The target is a 3'-5' exonuclease domain-containing protein from Intrasporangiaceae, possibly just one domain of it. Its binding site spans a helix, a strand and nearby loops.

Target sequence: MPNLTASQMPRTVRRGDASDELVLAAQAHGMVSIDTETTGLDPRLARLCTIQIHVPDWGTEVIQVESDTAPEHVRLLVESADVTKVFHHAVFDLGFLRAQFGISSSQVRCTKIAAKLLWPGQKRRQSLAGLTEDLLGEPMPKAEQLSDWTRPDLTDAQVTYAARDAEVLPPLLGKLQEELGDRDLLQLASACWLHIPTRVELEAQDFGDVFSY

Starting minibinder, 72 residues: MLSPDSPVSIEDARRLGALVRSGRRSAARLERIRRILARALARTGFSGDPELRREISRALRAYLAAARRRRR

A model of the two together, with the target as the first chain:
Amino acid sequence: MPNLTASQMPRTVRRGDASDELVLAAQAHGMVSIDTETTGLDPRLARLCTIQIHVPDWGTEVIQVESDTAPEHVRLLVESADVTKVFHHAVFDLGFLRAQFGISSSQVRCTKIAAKLLWPGQKRRQSLAGLTEDLLGEPMPKAEQLSDWTRPDLTDAQVTYAARDAEVLPPLLGKLQEELGDRDLLQLASACWLHIPTRVELEAQDFGDVFSY
Amino acid sequence: MLSPDSPVSIEDARRLGALVRSGRRSAARLERIRRILARALARTGFSGDPELRREISRALRAYLAAARRRRR
């Protein structure tokens, strides 16, 4: 990958929804990466504050959520069968999108699931920061992780943090897919990824983990 | 062909769109065109020339239509 940190990829803060240009670029590329910032962990109790969407070769939008009405462009991309969505911990982010907006999903990839298959029990290597440092050679500062995402005007540091968490996902997925292939785990990972929308729906309807005893 | 970091003029956007619509380019060459157009579109988003943005978008839509035909 030539120059993942190239200064030519803009980061834009928007209110409400993704731009028409982001949707066009995403559809043309066929893949986006998505991250969110929230006020807590439980989508029934916490608020979805921001949605970050990155399109390789185009840029990143940090979208401040302003209403309970689903942002139409975000819904279009997340529900699309023609665009792959990459998350780190997809069930978390998609859980908020489902709870807040009724958005369903398809064509989902999760870097955390891949890491759990490759390195079971190794919690640092399953975190976004650990994966990115180890596989891409790039440190991931955590200074803004617990900052106030409800503020009406995000700081430059918050925008940088939110955007970067999404921007590392496509090259990270590429490395993870190579590792999964080398160990004959890619089919198993794909089956897990295929299940993610069902897992999100089970949580949304309060069935929990139906595989747990 | 222009590099993905090169400036893209209105004439460049029109030419790239025509190359895509011609149907004569390999998948690798079409992917390079996509990268050029996507990066150019990103650069116009903040203080852009509206006519340039429209022409780049038009070329990207031609790419999307071509890519969808090949996937089917």

The binder's second helix lies against target Pro10, His29, Asp57 and Trp58, while its third follows the target helix from Glu21 to Ala28. Each candidate is compared with the reference, the best design so far. All structures and substitution effects here are computed, not measured.

## Candidate 1: R61M

R61M is worth a look, because it is predicted to impair binding. Binder Arg61, in helix 3, rests against target Leu24. Methionine could in principle suit a leucine neighbour, but the variant has no reliable bound model, leaving the cause unclear.

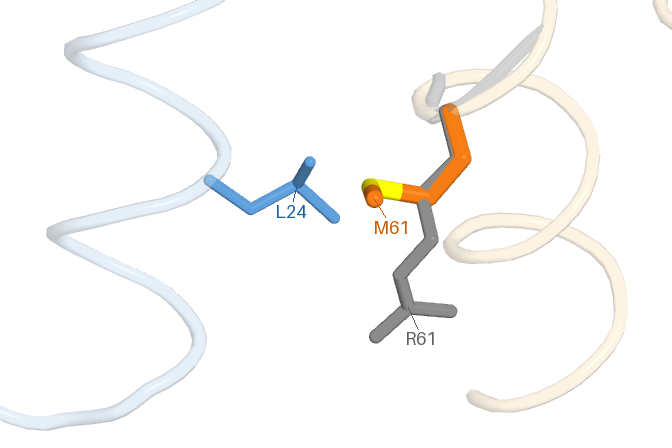
R61M overlaid on the reference pose near target Leu24, with the old side chain gray, the new one orange and the target blue. The close-ups each come from a single predicted structure, whose polar contacts are dashed; the text follows the consensus of the predictions, so the two can differ.

## Candidate 2: S57I

Flagging S57I: its predicted binding is far looser than the reference's. Binder Ser57, in helix 3, only grazes target Leu24, and with isoleucine the binder cannot be placed with confidence. There may be too little room for a branched side chain.

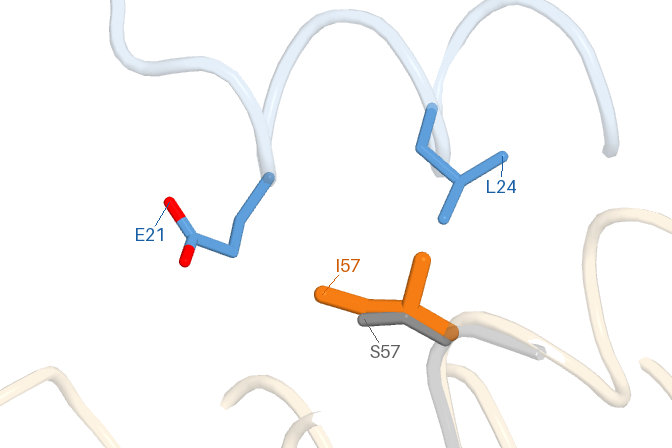
S57I overlaid on the reference pose, with target Glu21 and Leu24.

## Candidate 3: R53K

The R53K variant is expected to lose much of its affinity. Binder Arg53, in helix 3, lies against target Glu21. Lysine keeps the positive charge yet yields no dependable complex, so charge alone seems insufficient in this sequence.

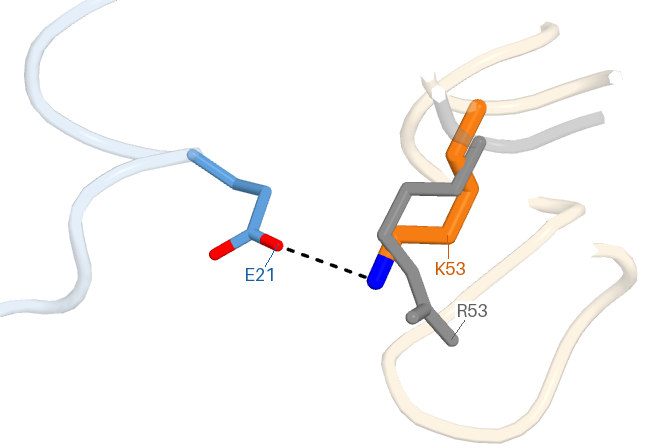
R53K beside target Glu21.

## Candidate 4: A38L+F46Q

For A38L+F46Q, the computed verdict is a greatly improved binder. In helix 2, Ala38 only brushes target Asp57 and Trp58, whereas Leu38 packs against Ala25, His29 and Asp57. Binder Phe46 sits on target Pro10, while Gln46 just reaches Glu21.

Elsewhere, binder Glu31 no longer sits near the like charge of target Asp57, and binder Arg34 loses its hydrogen bond to His29 and salt bridge to Asp57. Leucine plausibly fills a hollow, though neither substitution is tested alone. Both enter the reference.

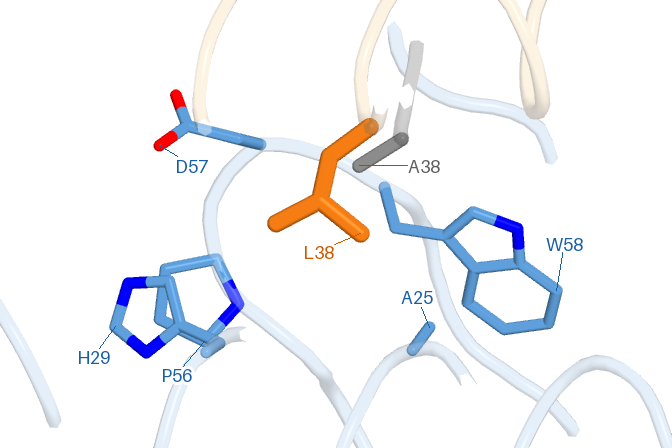
A38L among target Ala25, His29, Asp57 and Trp58.

## Candidate 5: L38M+A42N+R61K

L38M+A42N+R61K merits attention, because it sharply weakens predicted binding. In the reference, Leu38 meets target Ala25, His29 and Asp57, Ala42 meets target Pro10 and Trp58, and Arg61 meets target Leu24. The variant has no trustworthy placement. Polar asparagine may fit poorly between two rings, but any of the three could be responsible.

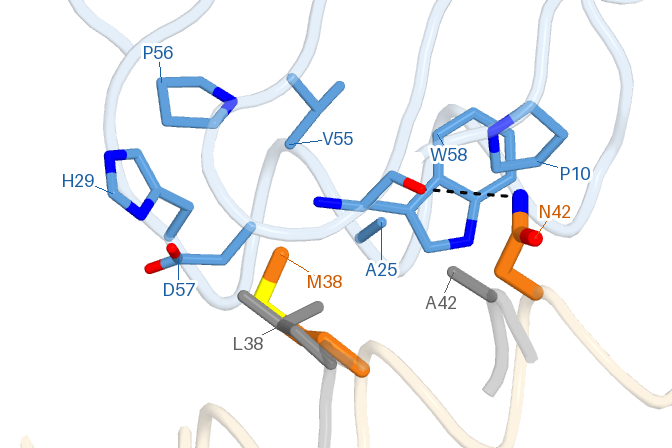
L38M and A42N with target Pro10, Ala25, His29, Asp57 and Trp58.

## Candidate 6: G45M

Flagging G45M: it is modelled as tighter than the reference. Binder Gly45, in helix 2, makes no lasting contact, whereas methionine lies against target Glu21 and Trp58. Binder Leu38, Gln46 and Arg53 also gain packing on target Trp58, Pro10 and Glu21, respectively. The flexible, nonpolar side chain probably covers tryptophan surface that glycine leaves bare, and may also steady the helix. G45M is carried forward.

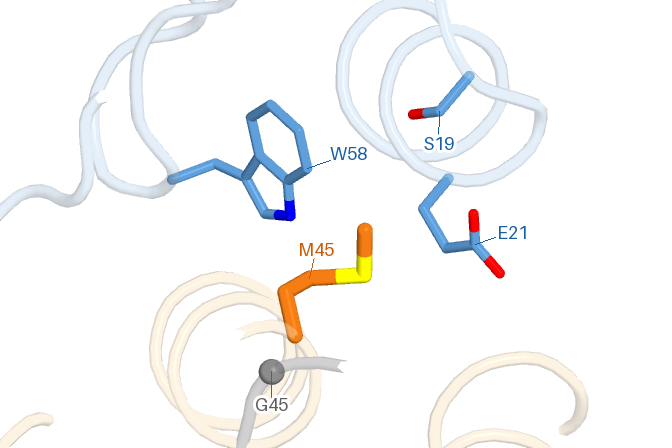
G45M with target Ser19, Glu21 and Trp58.

## Candidate 7: L41I+R61Y+Y63F

The L41I+R61Y+Y63F variant is predicted to suffer a large loss of affinity. Beforehand, binder Leu41 touches target Glu21 and Trp58, Arg61 touches target Leu24, and Tyr63 touches target Ala28. Afterwards, no convincing complex emerges. Isoleucine's branching near the backbone might disturb the fit, but its effect cannot be separated from the others.

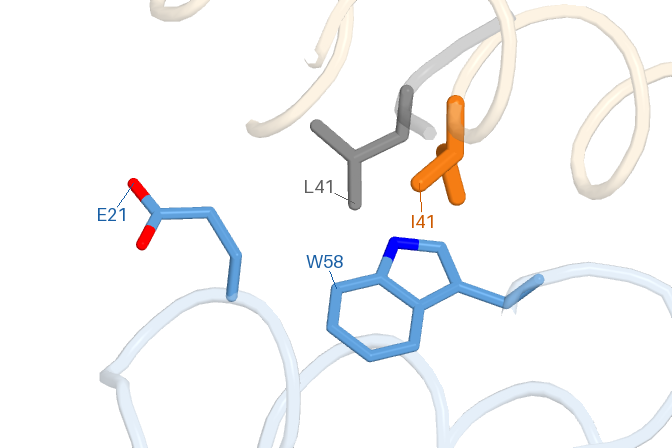
L41I overlaid on the reference pose, with target Glu21 and Trp58.

## Candidate 8: R39Y+Y63R+R68Q

For R39Y+Y63R+R68Q, the predicted verdict is a severely impaired binder. Binder Arg39 holds target Asp57 through packing, a salt bridge and a hydrogen bond between backbones. Tyrosine packs against target Met9 and Asp57 but makes neither polar link.

Binder position 63 loses target Ala28, position 68 loses its faint contact with Gln27 and Asp82, and binder Leu38 comes off Trp58. These losses probably add up.

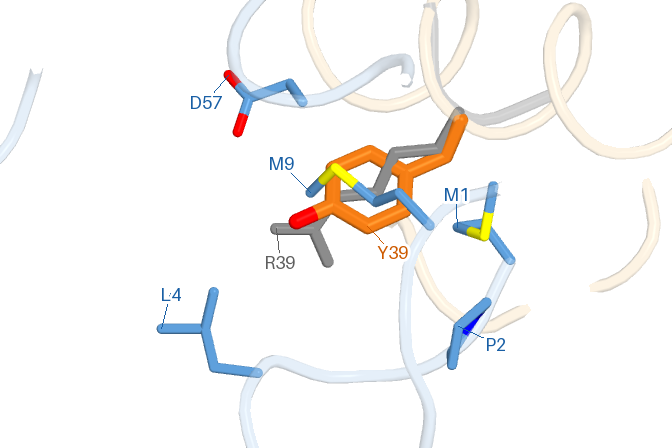
R39Y with target Met1, Pro2, Leu4, Met9 and Asp57.

## Candidate 9: R53K

R53K is worth a second look, because it now leaves predicted binding about unchanged. Lysine keeps the packing against target Glu21 and adds a salt bridge, without clear benefit, so the reference retains Arg53. The contrast with candidate 3 shows that a substitution's effect can depend on the surrounding sequence.

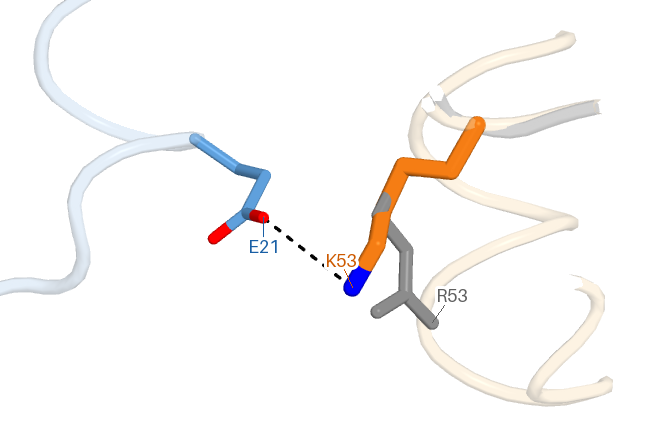
R53K facing target Glu21.

## Candidate 10: E31V+R53K+L64I

Flagging E31V+R53K+L64I: the prediction is tighter binding. Binder Leu64 contacts target Gln27, while Ile64 reaches Ala28 as well. Binder Lys53 and Arg68 gain salt bridges to target Glu21 and Asp82, respectively. Packing fades between binder Gln46 and target Pro10, and between binder Arg61 and target Leu24.

Binder position 31 has no stable contact before or after, though removing a negative charge may suit this acidic site. No single substitution can take the credit, and all three join the reference.

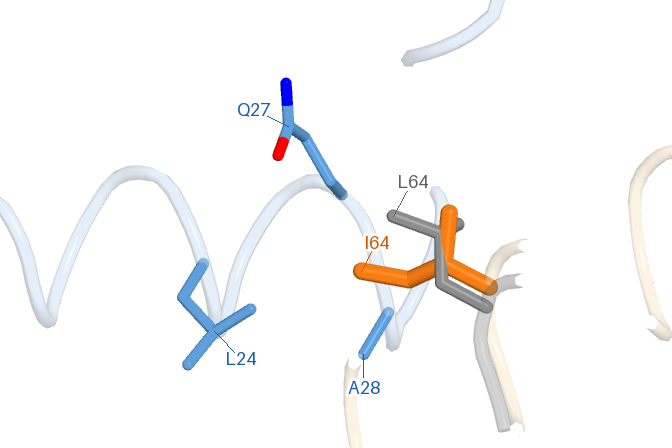
L64I with target Leu24, Gln27 and Ala28.

## Candidate 11: R34N

The R34N variant is expected to bind far more weakly. Binder Arg34 lies across target Ala28 and His29 and, in this reference, hydrogen-bonds to the His29 backbone. With asparagine, the binder's placement becomes uncertain, perhaps because the shorter side chain cannot span that distance.

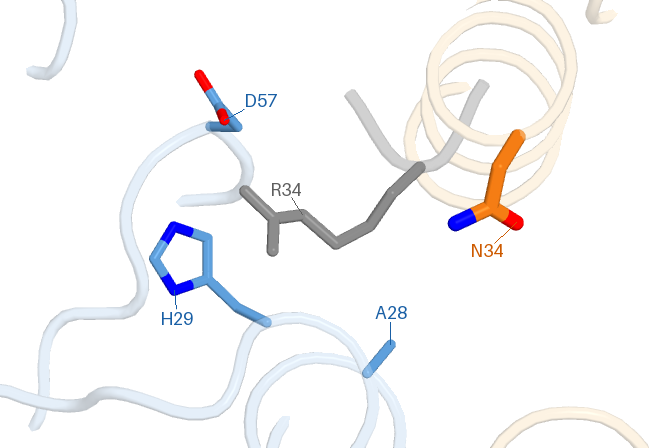
R34N overlaid on the reference pose, with target Ala28, His29 and Asp57.

## Candidate 12: Q46A

For Q46A, the computed verdict is a roughly equivalent binder. Binder Gln46 only skims target Pro10, and alanine makes no persistent contact, so there seems little to lose. The reference keeps glutamine.

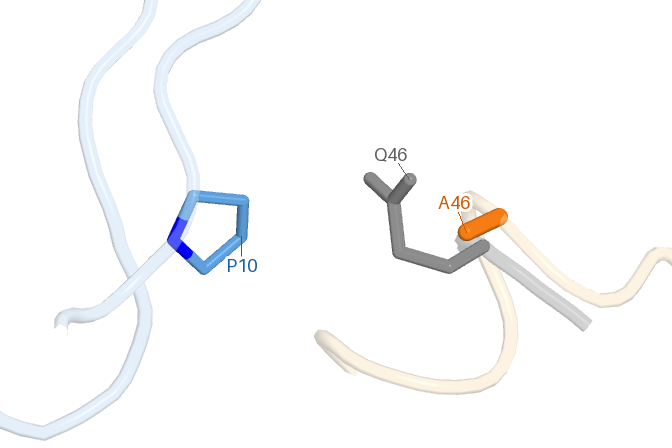
Q46A near target Pro10.

## Candidate 13: L41F+L60F

L41F+L60F deserves a look, because it reduces predicted affinity. Binder Phe41 keeps leucine's contacts with target Glu21 and Trp58, while binder Phe60 keeps target Leu24 and adds Ala28. The contacts do not explain the decline, though the rigid rings may fit less comfortably.

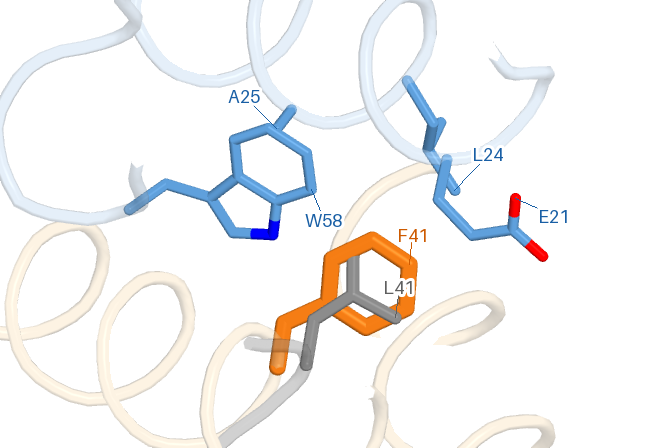
L41F among target Glu21, Leu24, Ala25 and Trp58.

## Candidate 14: R35G+L41V+K53Q

Flagging R35G+L41V+K53Q: it is modelled as much looser than the reference. Gly35 gives up arginine's packing and salt bridge with target Asp57. Val41 loses target Glu21 and scarcely reaches Trp58. Gln53 trades packing and a salt bridge with Glu21 for a hydrogen bond. Binder Gln46 and Arg61 regain target Pro10 and Leu24, apparently too little to compensate.

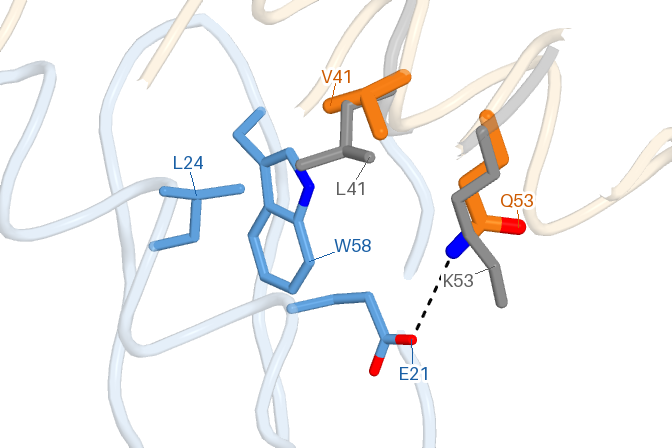
L41V and K53Q with target Glu21, Leu24 and Trp58.

## Candidate 15: R39K

The R39K variant is predicted to keep about the affinity of the reference. Lysine preserves the packing and backbone hydrogen bond with target Asp57 but drops the salt bridge, suggesting that this bridge is dispensable. Arg39 stays in the reference.

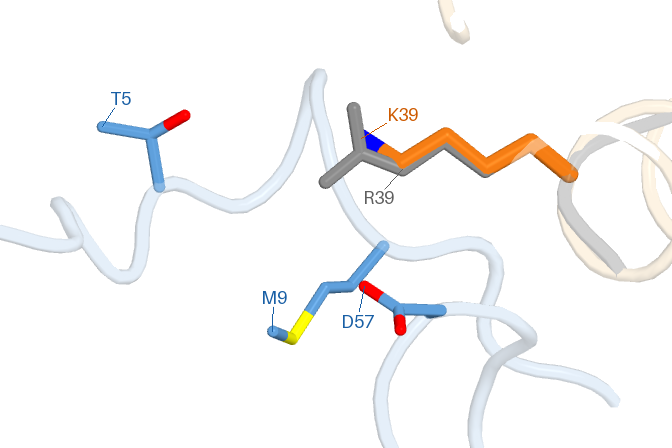
R39K with target Thr5, Met9 and Asp57.

## The resulting design

The best design is candidate 10, which carries E31V+A38L+G45M+F46Q+R53K+L64I. Its interface is modelled with confidence, and it is predicted to bind far better than the start.

Final sequence: MLSPDSPVSIEDARRLGALVRSGRRSAARLVRIRRILLRALARTMQSGDPELKREISRALRAYIAAARRRRR

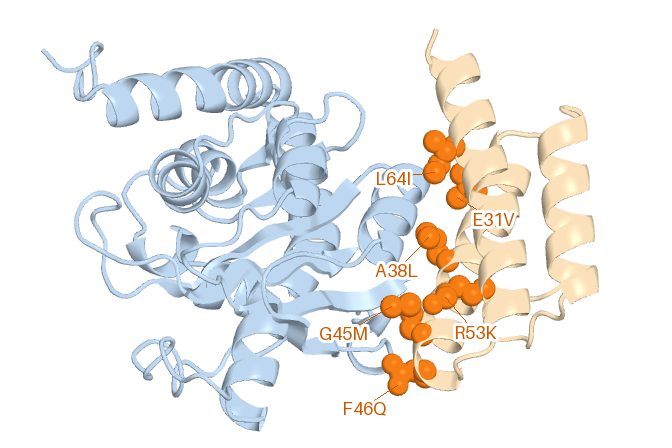
The final complex, with the target pale blue, the binder pale orange and the substituted side chains as orange spheres.

The predictions favor a nonpolar patch around target Trp58, formed by binder Leu38, Leu41, small Ala42 and Met45. Of these, only Met45 has its benefit shown in isolation. Binder Leu60, Tyr63 and Ile64 extend the packing along target Leu24, Gln27 and Ala28.

Around this patch, they favor long, positive side chains: binder Arg34 at target His29, Arg35 and either arginine or lysine at 39 beside target Asp57, Lys53 at target Glu21, and Arg68 at target Asp82. Lysine at 53 is tolerated only after the helix 2 substitutions, while position 46 accepts glutamine or alanine.

The predictions argue against asparagine at binder position 34, isoleucine at 57 and methionine at 61. Every candidate replacing Leu41 also fares worse, although always alongside other substitutions, so leucine remains the favored choice there.